Mutating a minibinder against the UPF0102 protein HNR48_003027

The target, UPF0102 protein HNR48_003027 from Pseudoteredinibacter (possibly one domain of it): MRRQKNTQEQGAEQERLAAGYLRQQGLQLQERNYLCPHGEIDLIMQSESEWVFVEVRSRRLSQFSTALESIGPQKQQRLLRSAEHFLASRQISDAPCRFDVVAISLLPDGRSDIEWLPNAFGA

The starting design, a 64-residue minibinder: MLLKAKRLDFGEDLEAMSDDELLELFGRLVVNMNAAREAGDEEYLEKARAMFRREYDVRQRRMQ

Predicted starting complex, target first:
């Protein structure tokens, strides 16, 4: 029946957890749920030297964190288009940027485990 | 696994590229500049940054 009804609430909670974690790592939150005609970016963070576009993923895991597996081509394209749109809207023509993944796994005991994969597009 | 991007071809004609090809190039530029910075390859990084600015200019013209 209604796990779908709570998916958006779970997504928002996971994004808050990810943003809090990344702030503790020294990044500054610039945008949440950036929307544009081409898609959405979960979090846009900034380090001292880079714009960091973040995809937040969550998954129930039994042993391994498969949530850190590669982002599929279709999702990559939407992220790229959305990042391009953001940079264009802010007239940013010469700023380093990167794409990170934050995977939040629901452990068997109900707690969340957070894994941060910097530079997910080629590190 | 991490995504690997092909090396940049600085001779490519960006004006001839479709919007989809430009998007793919944008992704390659991001990955290559990050890798070049980590490797200390300043010459490659400078070329990649110049190409990033060219790609931005082409995209901006097409979005208007």
């Amino acid at each position: 029946m209604r796990r779908q009804k709570n998916t958006q609430e779970q997504g928002a909670e996971q994004e808050r957890l990810a943003a809090g974690y990344l702030r503790q790592q020294g990044l500054q939150l610039q945008e949440r749920n950036y929307l544009c005609p081409h898609g959405e970016i979960d979090l846009i963070m900034q380090s001292e030297s880079e714009w960091v576009f973040v995809e937040v993923r969550s998954r129930r895991l039994s042993q391994f964190s498969t949530a850190l597996e590669s982002i599929g081509p279709q999702k990559q394209q939407r992220l790229l288009r959305s990042a391009e749109h953001f940079l264009a809207s802010r007239q940013i023509s010469d700023a380093p940027c990167r794409f990170d993944v934050v995977a939040i796994s629901l452990l068997p005991d109900g707690r969340s485990d957070i894994e941060w994969l910097p530079n997910a597009f080629g590190a | 696994m991490l995504l690997k991007a092909k090396r940049l071809d600085f001779g490519e004609d960006l004006e001839a590229m479709s919007d989809d090809e430009l998007l793919e190039l944008f992704g390659r530029l991001v990955v290559n500049m990050n890798a070049a910075r980590e490797a200390g390859d300043e010459e490659y990084l400078e070329k990649a940054r110049a190409m990033f600015r060219r790609e931005y200019d082409v995209r901006q013209r097409r979005m208007q």

The site ran along a target helix from Q76 to S89, through the Q91–P96 loop and onto the C97–F99 strand, with E50 and N119–G122 also taking part. It mixed nonpolar residues, such as L80, L87 and F99, with the acids E50, E84 and D94. The binder met it mainly with two helices.

All structures and binding effects described here were computed, and none was measured. Each variant was built from and compared with the baseline, the best design up to that point. Mutations always refer to the binder.

1. L3F/F52M/Q60R changed a loop residue that lay against target Q76 and F121, and two second-helix residues that touched S93 and A88, respectively. In this binder, the combination was predicted to boost binding, and it became the baseline. F3 only grazed the target, M52 moved against D94, and R60 found no lasting partner. Elsewhere, binder M33 reached P96, R49 settled against D94, and R37 hydrogen-bonded to target S49. These additions may explain the gain, but no single mutation could be credited.

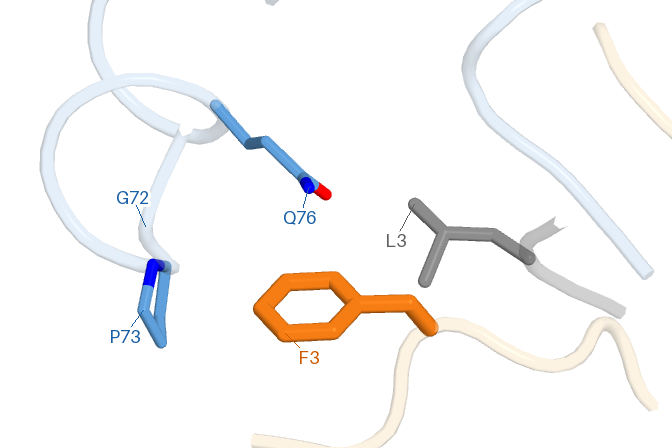
L3F near target G72, P73 and Q76, with the old binder laid onto the new pose; in the close-ups, old side chains are gray, new ones orange and target residues blue. Throughout, dashed lines are the polar contacts of just the one model drawn; only those that persist from model to model count as bonds in the text.

2. A39S replaced a first-helix alanine that had no regular contact with the target. It left the design a stronger predicted binder and was carried forward. The serine stayed clear of the target too, so the contacts did not explain the improvement.

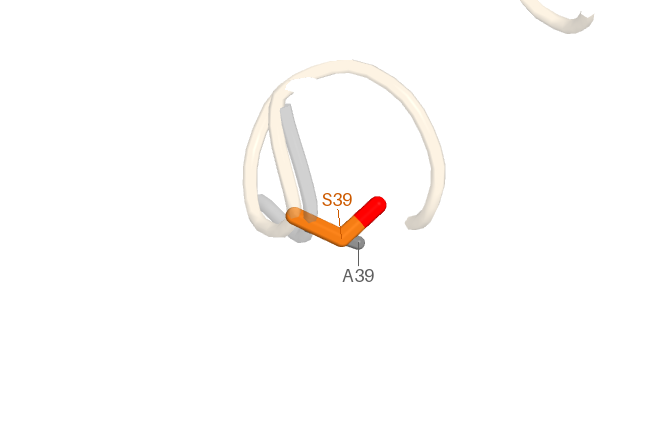
A39S, with no target residue close enough to be drawn.

3. F26R replaced a first-helix ring that rested on target L80, E84 and L87. Its computed effect on the target was a probable large impairment, and the baseline stood. The variant could not be placed reliably. Although arginine might pair with E84, putting a charge between two leucines probably cost far more, since a buried charge must shed its water.

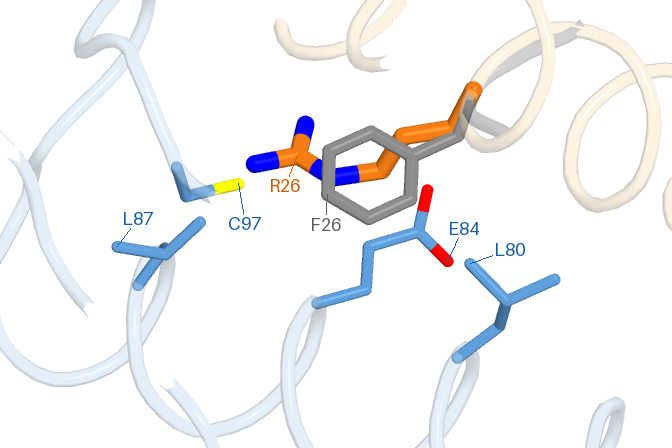
F26R with target L80, E84, L87 and C97, the variant laid onto the earlier design's pose.

4. F3W/E55D/Y56A altered F3, which brushed target Q76 and F121; E55, which sat near the like-charged E84; and Y56, which covered A88 and S93. In this binder, the set was predicted to reduce binding sharply, and it was dropped. W3 engaged Q76, L80 and F121, binder R53 gained a backbone hydrogen bond with S93, and D55 remained near E84. A56 kept S93 but lost A88. The gap left by the tyrosine was a plausible cause, though aspartate also suits helices less well than glutamate.

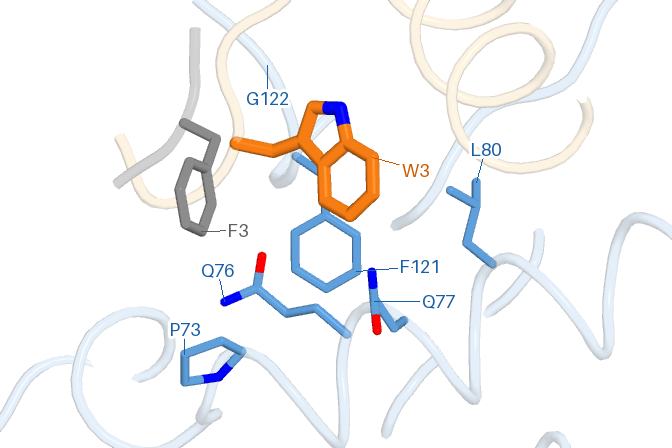
F3W with target P73, Q76, Q77, L80, F121 and G122.

5. F3L/M33F/M52Q changed the same lightly touching F3, along with M33 in the first helix, against target P96, and M52, against D94. It left the design a much weaker predicted binder and was not kept. L3 met L80 and F121, F33 stayed on P96, and Q52 added a hydrogen bond to the A95 backbone. Binder F26 and N34 picked up contacts, but N34 lost its hydrogen bond to the C97 backbone, R37 left P96, and R49 loosened against D94. The fit along this loop may have been disturbed, with no one mutation clearly responsible.

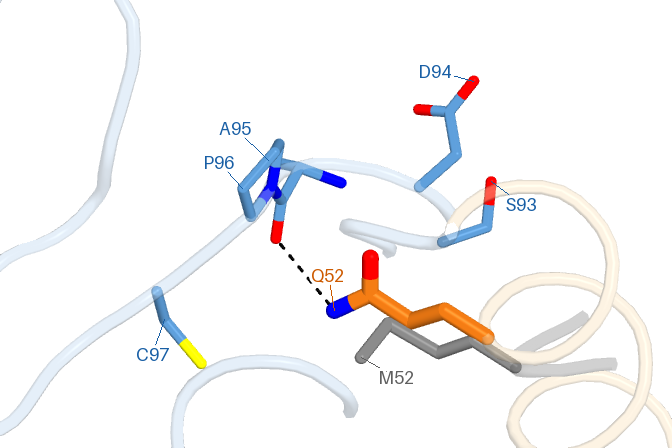
M52Q with target S93, D94, A95, P96 and C97.

6. F26L/V31F/R49H replaced the ring on target L80, E84 and L87, a first-helix valine touching G122, and a second-helix arginine salt-bridged to D94. The computed verdict was a probable severe impairment, so the baseline stayed. No trustworthy binding position emerged. A smaller side chain at 26, crowding at 31 or the loss of charge at 49 could each have contributed.

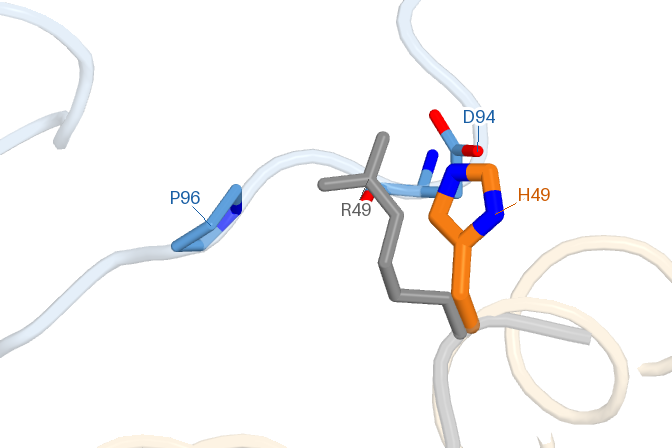
R49H with target D94 and P96, the variant laid onto the earlier design's pose.

7. R37A removed a first-helix arginine that formed a salt bridge with target E50 and leaned on P96. In this binder, it was predicted to reduce binding and was discarded. Alanine reached neither partner, suggesting that the arginine's length and charge had been useful.

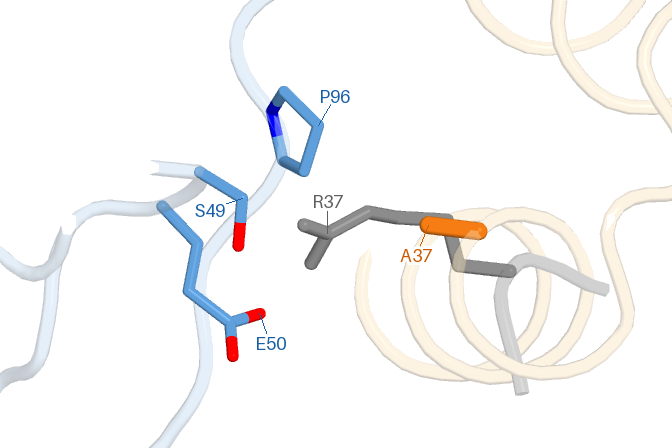
R37A with target S49, E50 and P96.

8. R59M replaced a second-helix arginine that lay along target E84 and formed a salt bridge with it. It left the design a far weaker predicted binder and was rejected. The modelled complex was too uncertain to yield contacts. Methionine is also long and flexible but cannot pair with an acid, so the charged tip was probably an important part of what was lost.

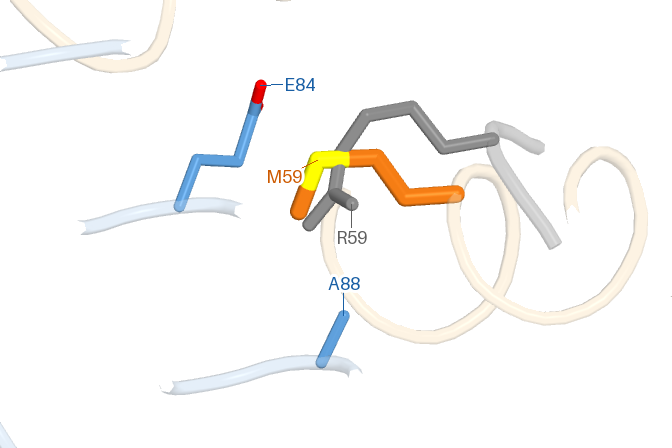
R59M with target E84 and A88.

9. R37E reversed the charge of the residue that paired with target E50 and touched P96. The prediction was a probable large impairment, and the baseline was retained. Glutamate kept the P96 contact but put a negative charge beside E50. Turning attraction into repulsion would explain why it fared worse than alanine.

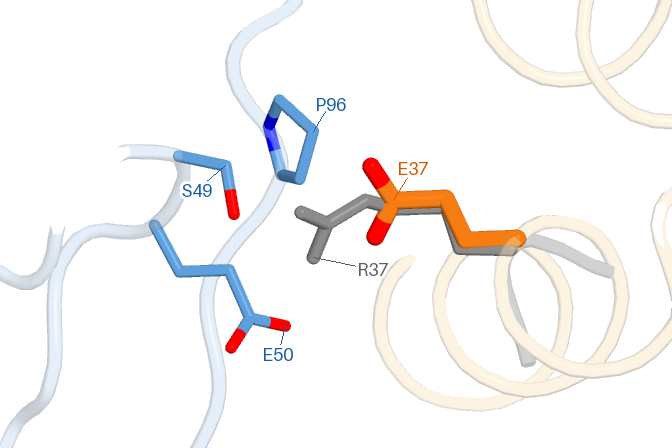
R37E with target S49, E50 and P96.

10. E38P changed a first-helix residue that made only glancing contact with target N119. In this binder, it was predicted to reduce binding greatly and was set aside. P38 did not hold on to the target, and binder M33 and R37 both lost P96. Proline cannot donate a helical backbone hydrogen bond, so it probably distorted the helix and displaced its neighbors.

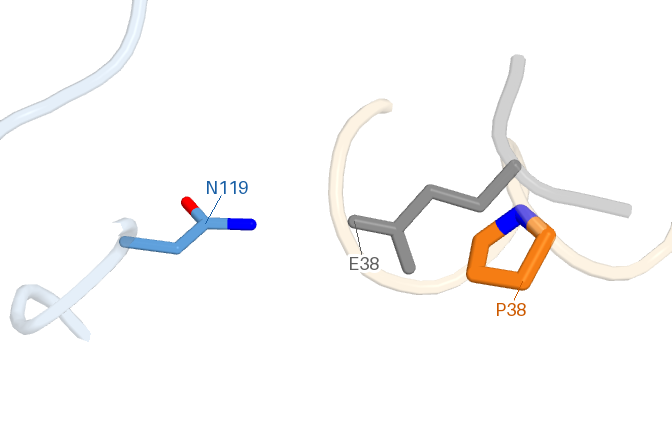
E38P with target N119.

11. R37F put an aromatic ring in place of the arginine that met target E50 and P96. It left the design a weaker predicted binder and was not adopted. F37 rested on target S49 instead. Binder N34 traded its hydrogen bond to the C97 backbone for one to E50, R53 gained a backbone bond with S93, and E38 came near the like-charged E50. The new contacts apparently did not make up for the arginine.

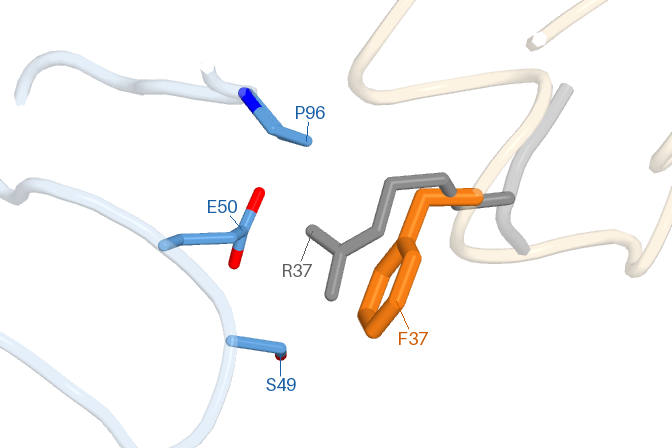
R37F with target S49, E50 and P96.

12. Y56I replaced the tyrosine over target A88 and S93. Its computed effect on the target was a probable improvement, and it became the baseline. Isoleucine kept both contacts and added L87. Binder R59 and R60 now reached A88 and L23 reached E84, while R37 left P96 and R49 and M52 eased away from D94. A compact nonpolar side chain may have let the binder sit closer to the target helix while still filling the space.

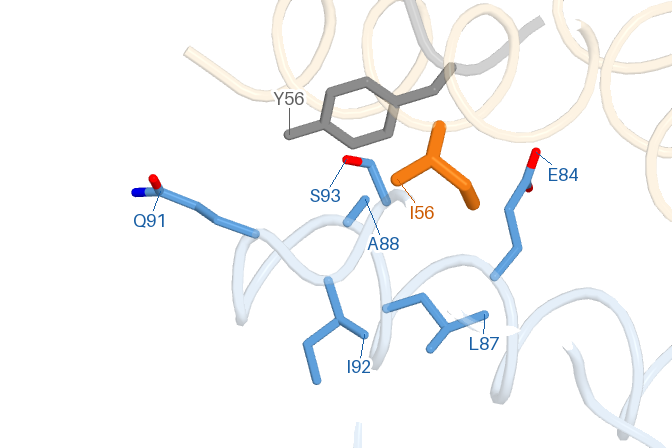
Y56I with target E84, L87, A88, Q91, I92 and S93.

13. R60Q restored the original glutamine where arginine now touched target A88 and Q91. In this binder, it was predicted to leave binding essentially unaltered, and R60 stayed. Glutamine kept only Q91. Neither partner is charged, which may explain why arginine offered no clear advantage.

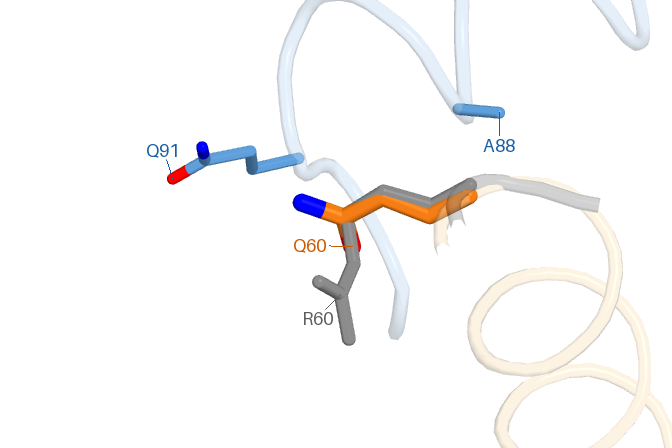
R60Q with target A88 and Q91.

14. L22Y/M52L/R59K changed first-helix L22, which skimmed target E84; M52, now in faint contact with S93 and A95; and R59, which lay on E84 and A88 and paired with E84. It left the design a much weaker predicted binder and was dropped. Y22 still only skimmed E84, L52 met A95, and K59 kept the arginine's contacts, salt bridge included. Binder L23 lost E84 and R60 lost A88. These modest shifts did not readily explain so large a fall, and preserving the charge at 59 was evidently no guarantee.

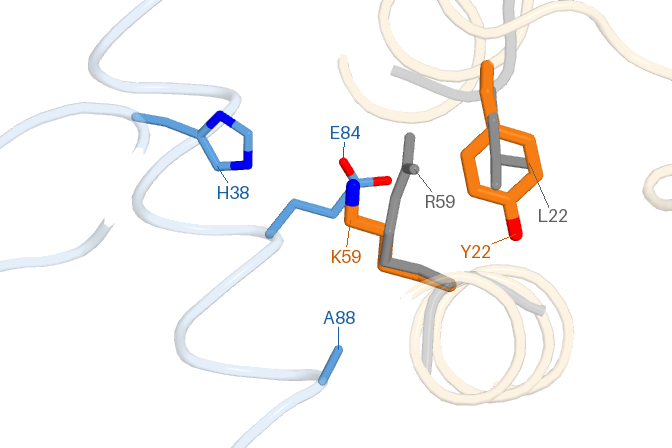
R59K and L22Y with target H38, E84 and A88.

15. V30M/E55K/I56H altered first-helix V30, against target C97 and F99; E55, near E84; and I56, against L87, A88 and S93. The computed result was a probable large impairment, and the baseline held. M30 added L80 and R98, K55 formed a salt bridge with E84, and binder M52 reached C97. However, H56 kept only L87, while binder L23 lost E84, F26 lost L87 and R59 lost A88. The bulkier methionine or more polar histidine may have pushed the binder off the target helix, masking any benefit from K55.

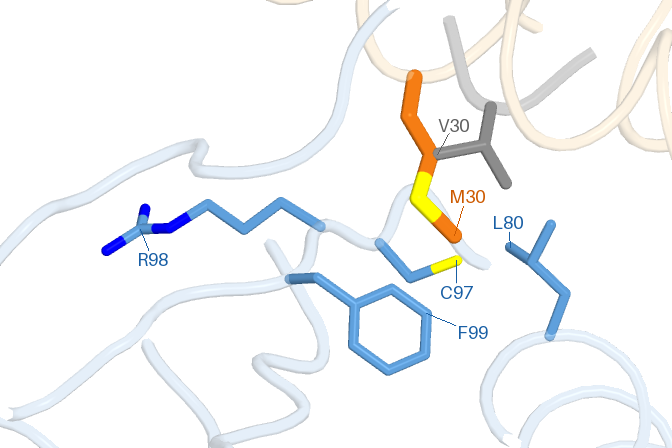
V30M with target L80, C97, R98 and F99.

16. N34K replaced a first-helix asparagine that touched target N119 and hydrogen-bonded to it. In this binder, it was not expected to alter binding appreciably, and it was not carried forward. Lysine stayed against N119 without the hydrogen bond, and binder I56 lost S93. That bond probably added little, as is common when water can take a partner's place.

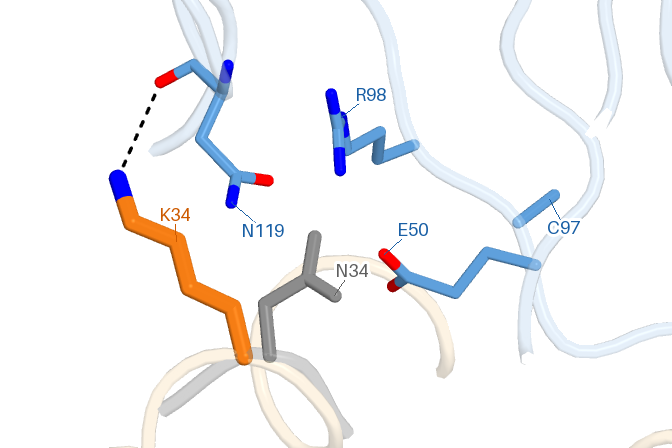
N34K with target E50, C97, R98 and N119.

17. L23Y/M33Y/R37H changed three first-helix residues: L23 on target L80, R81 and E84, M33 on P96, and R37, paired with E50. It left the design an about equally good predicted binder, so the baseline was unchanged. Y23 gave up L80 but reached target H38 and hydrogen-bonded to it, Y33 stayed on P96, and binder E55 came against E84. H37 had no persistent partner. Since other replacements of R37 had hurt, the tyrosines may have compensated, or the salt bridge may have mattered less in this baseline.

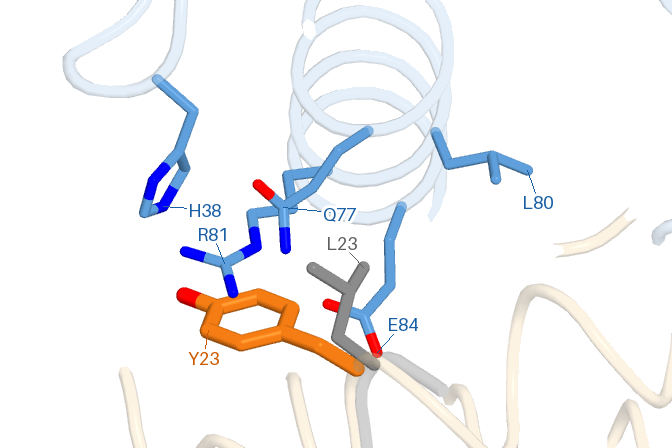
L23Y with target H38, Q77, L80, R81 and E84.

18. R53E reversed the charge of a second-helix residue that touched target S93 and D94 and formed a salt bridge with D94. The prediction was a probable wash, and R53 stayed. Glutamate kept only S93, and binder I56 lost its own contact there. The salt bridge seemed dispensable, perhaps because binder R49 also served D94.

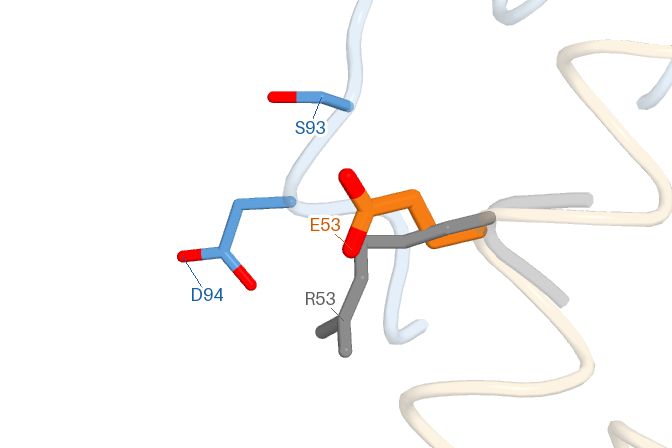
R53E with target S93 and D94.

19. L2S replaced a loop leucine lying against target Q76, A120 and F121. In this binder, it made no clear difference to predicted binding and was not kept. Serine merely brushed P73. A chain end is often mobile, which may be why the leucine's contacts counted for little.

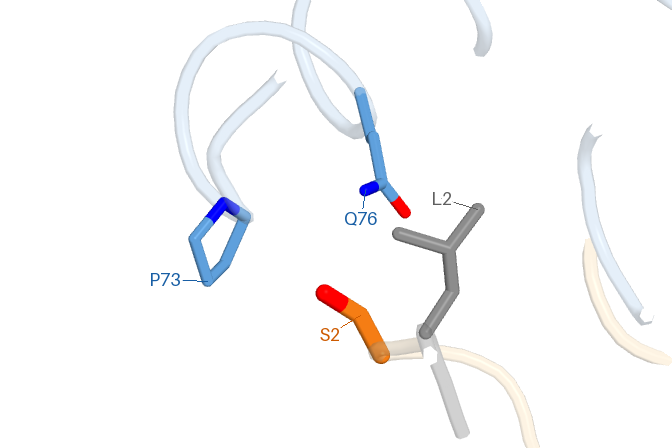
L2S with target P73 and Q76, the old binder laid onto the new pose.

The best design came from variant 12 and carried L3F/A39S/F52M/Y56I/Q60R. It was predicted to bind far better than the start, with a confidently modelled interface.

Its sequence: MLFKAKRLDFGEDLEAMSDDELLELFGRLVVNMNAARESGDEEYLEKARAMMRREIDVRRRRMQ

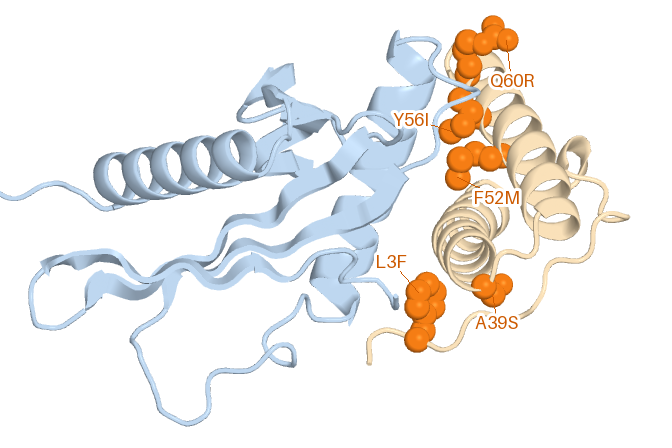
The whole final complex, with the target pale blue, the binder pale orange and the side chains that differ from the start shown as orange spheres.

Against this target, the predictions favor a nonpolar center bordered by well-placed positive charges. Binder F26 covered target L80, A83, E84 and L87, and isoleucine suited position 56 better than tyrosine, meeting L87, A88 and S93. L23, V30 and M33 extended this surface to R81, F99 and P96, though none was tested alone. Arginine was favored at 59, facing E84, and at 37, facing E50, although one combination tolerated histidine at 37. R49 paired with D94, but its separate worth remained unknown.

Binder positions 2, 34, 53 and 60 each tolerated the single change tried, while the favored serine at 39 made no regular target contact. The predictions argue against arginine at 26, methionine at 59, an acid at 37 and proline within the first helix at 38. They also warn against judging by added contacts alone, since several variants gained hydrogen bonds or a salt bridge and still fared much worse.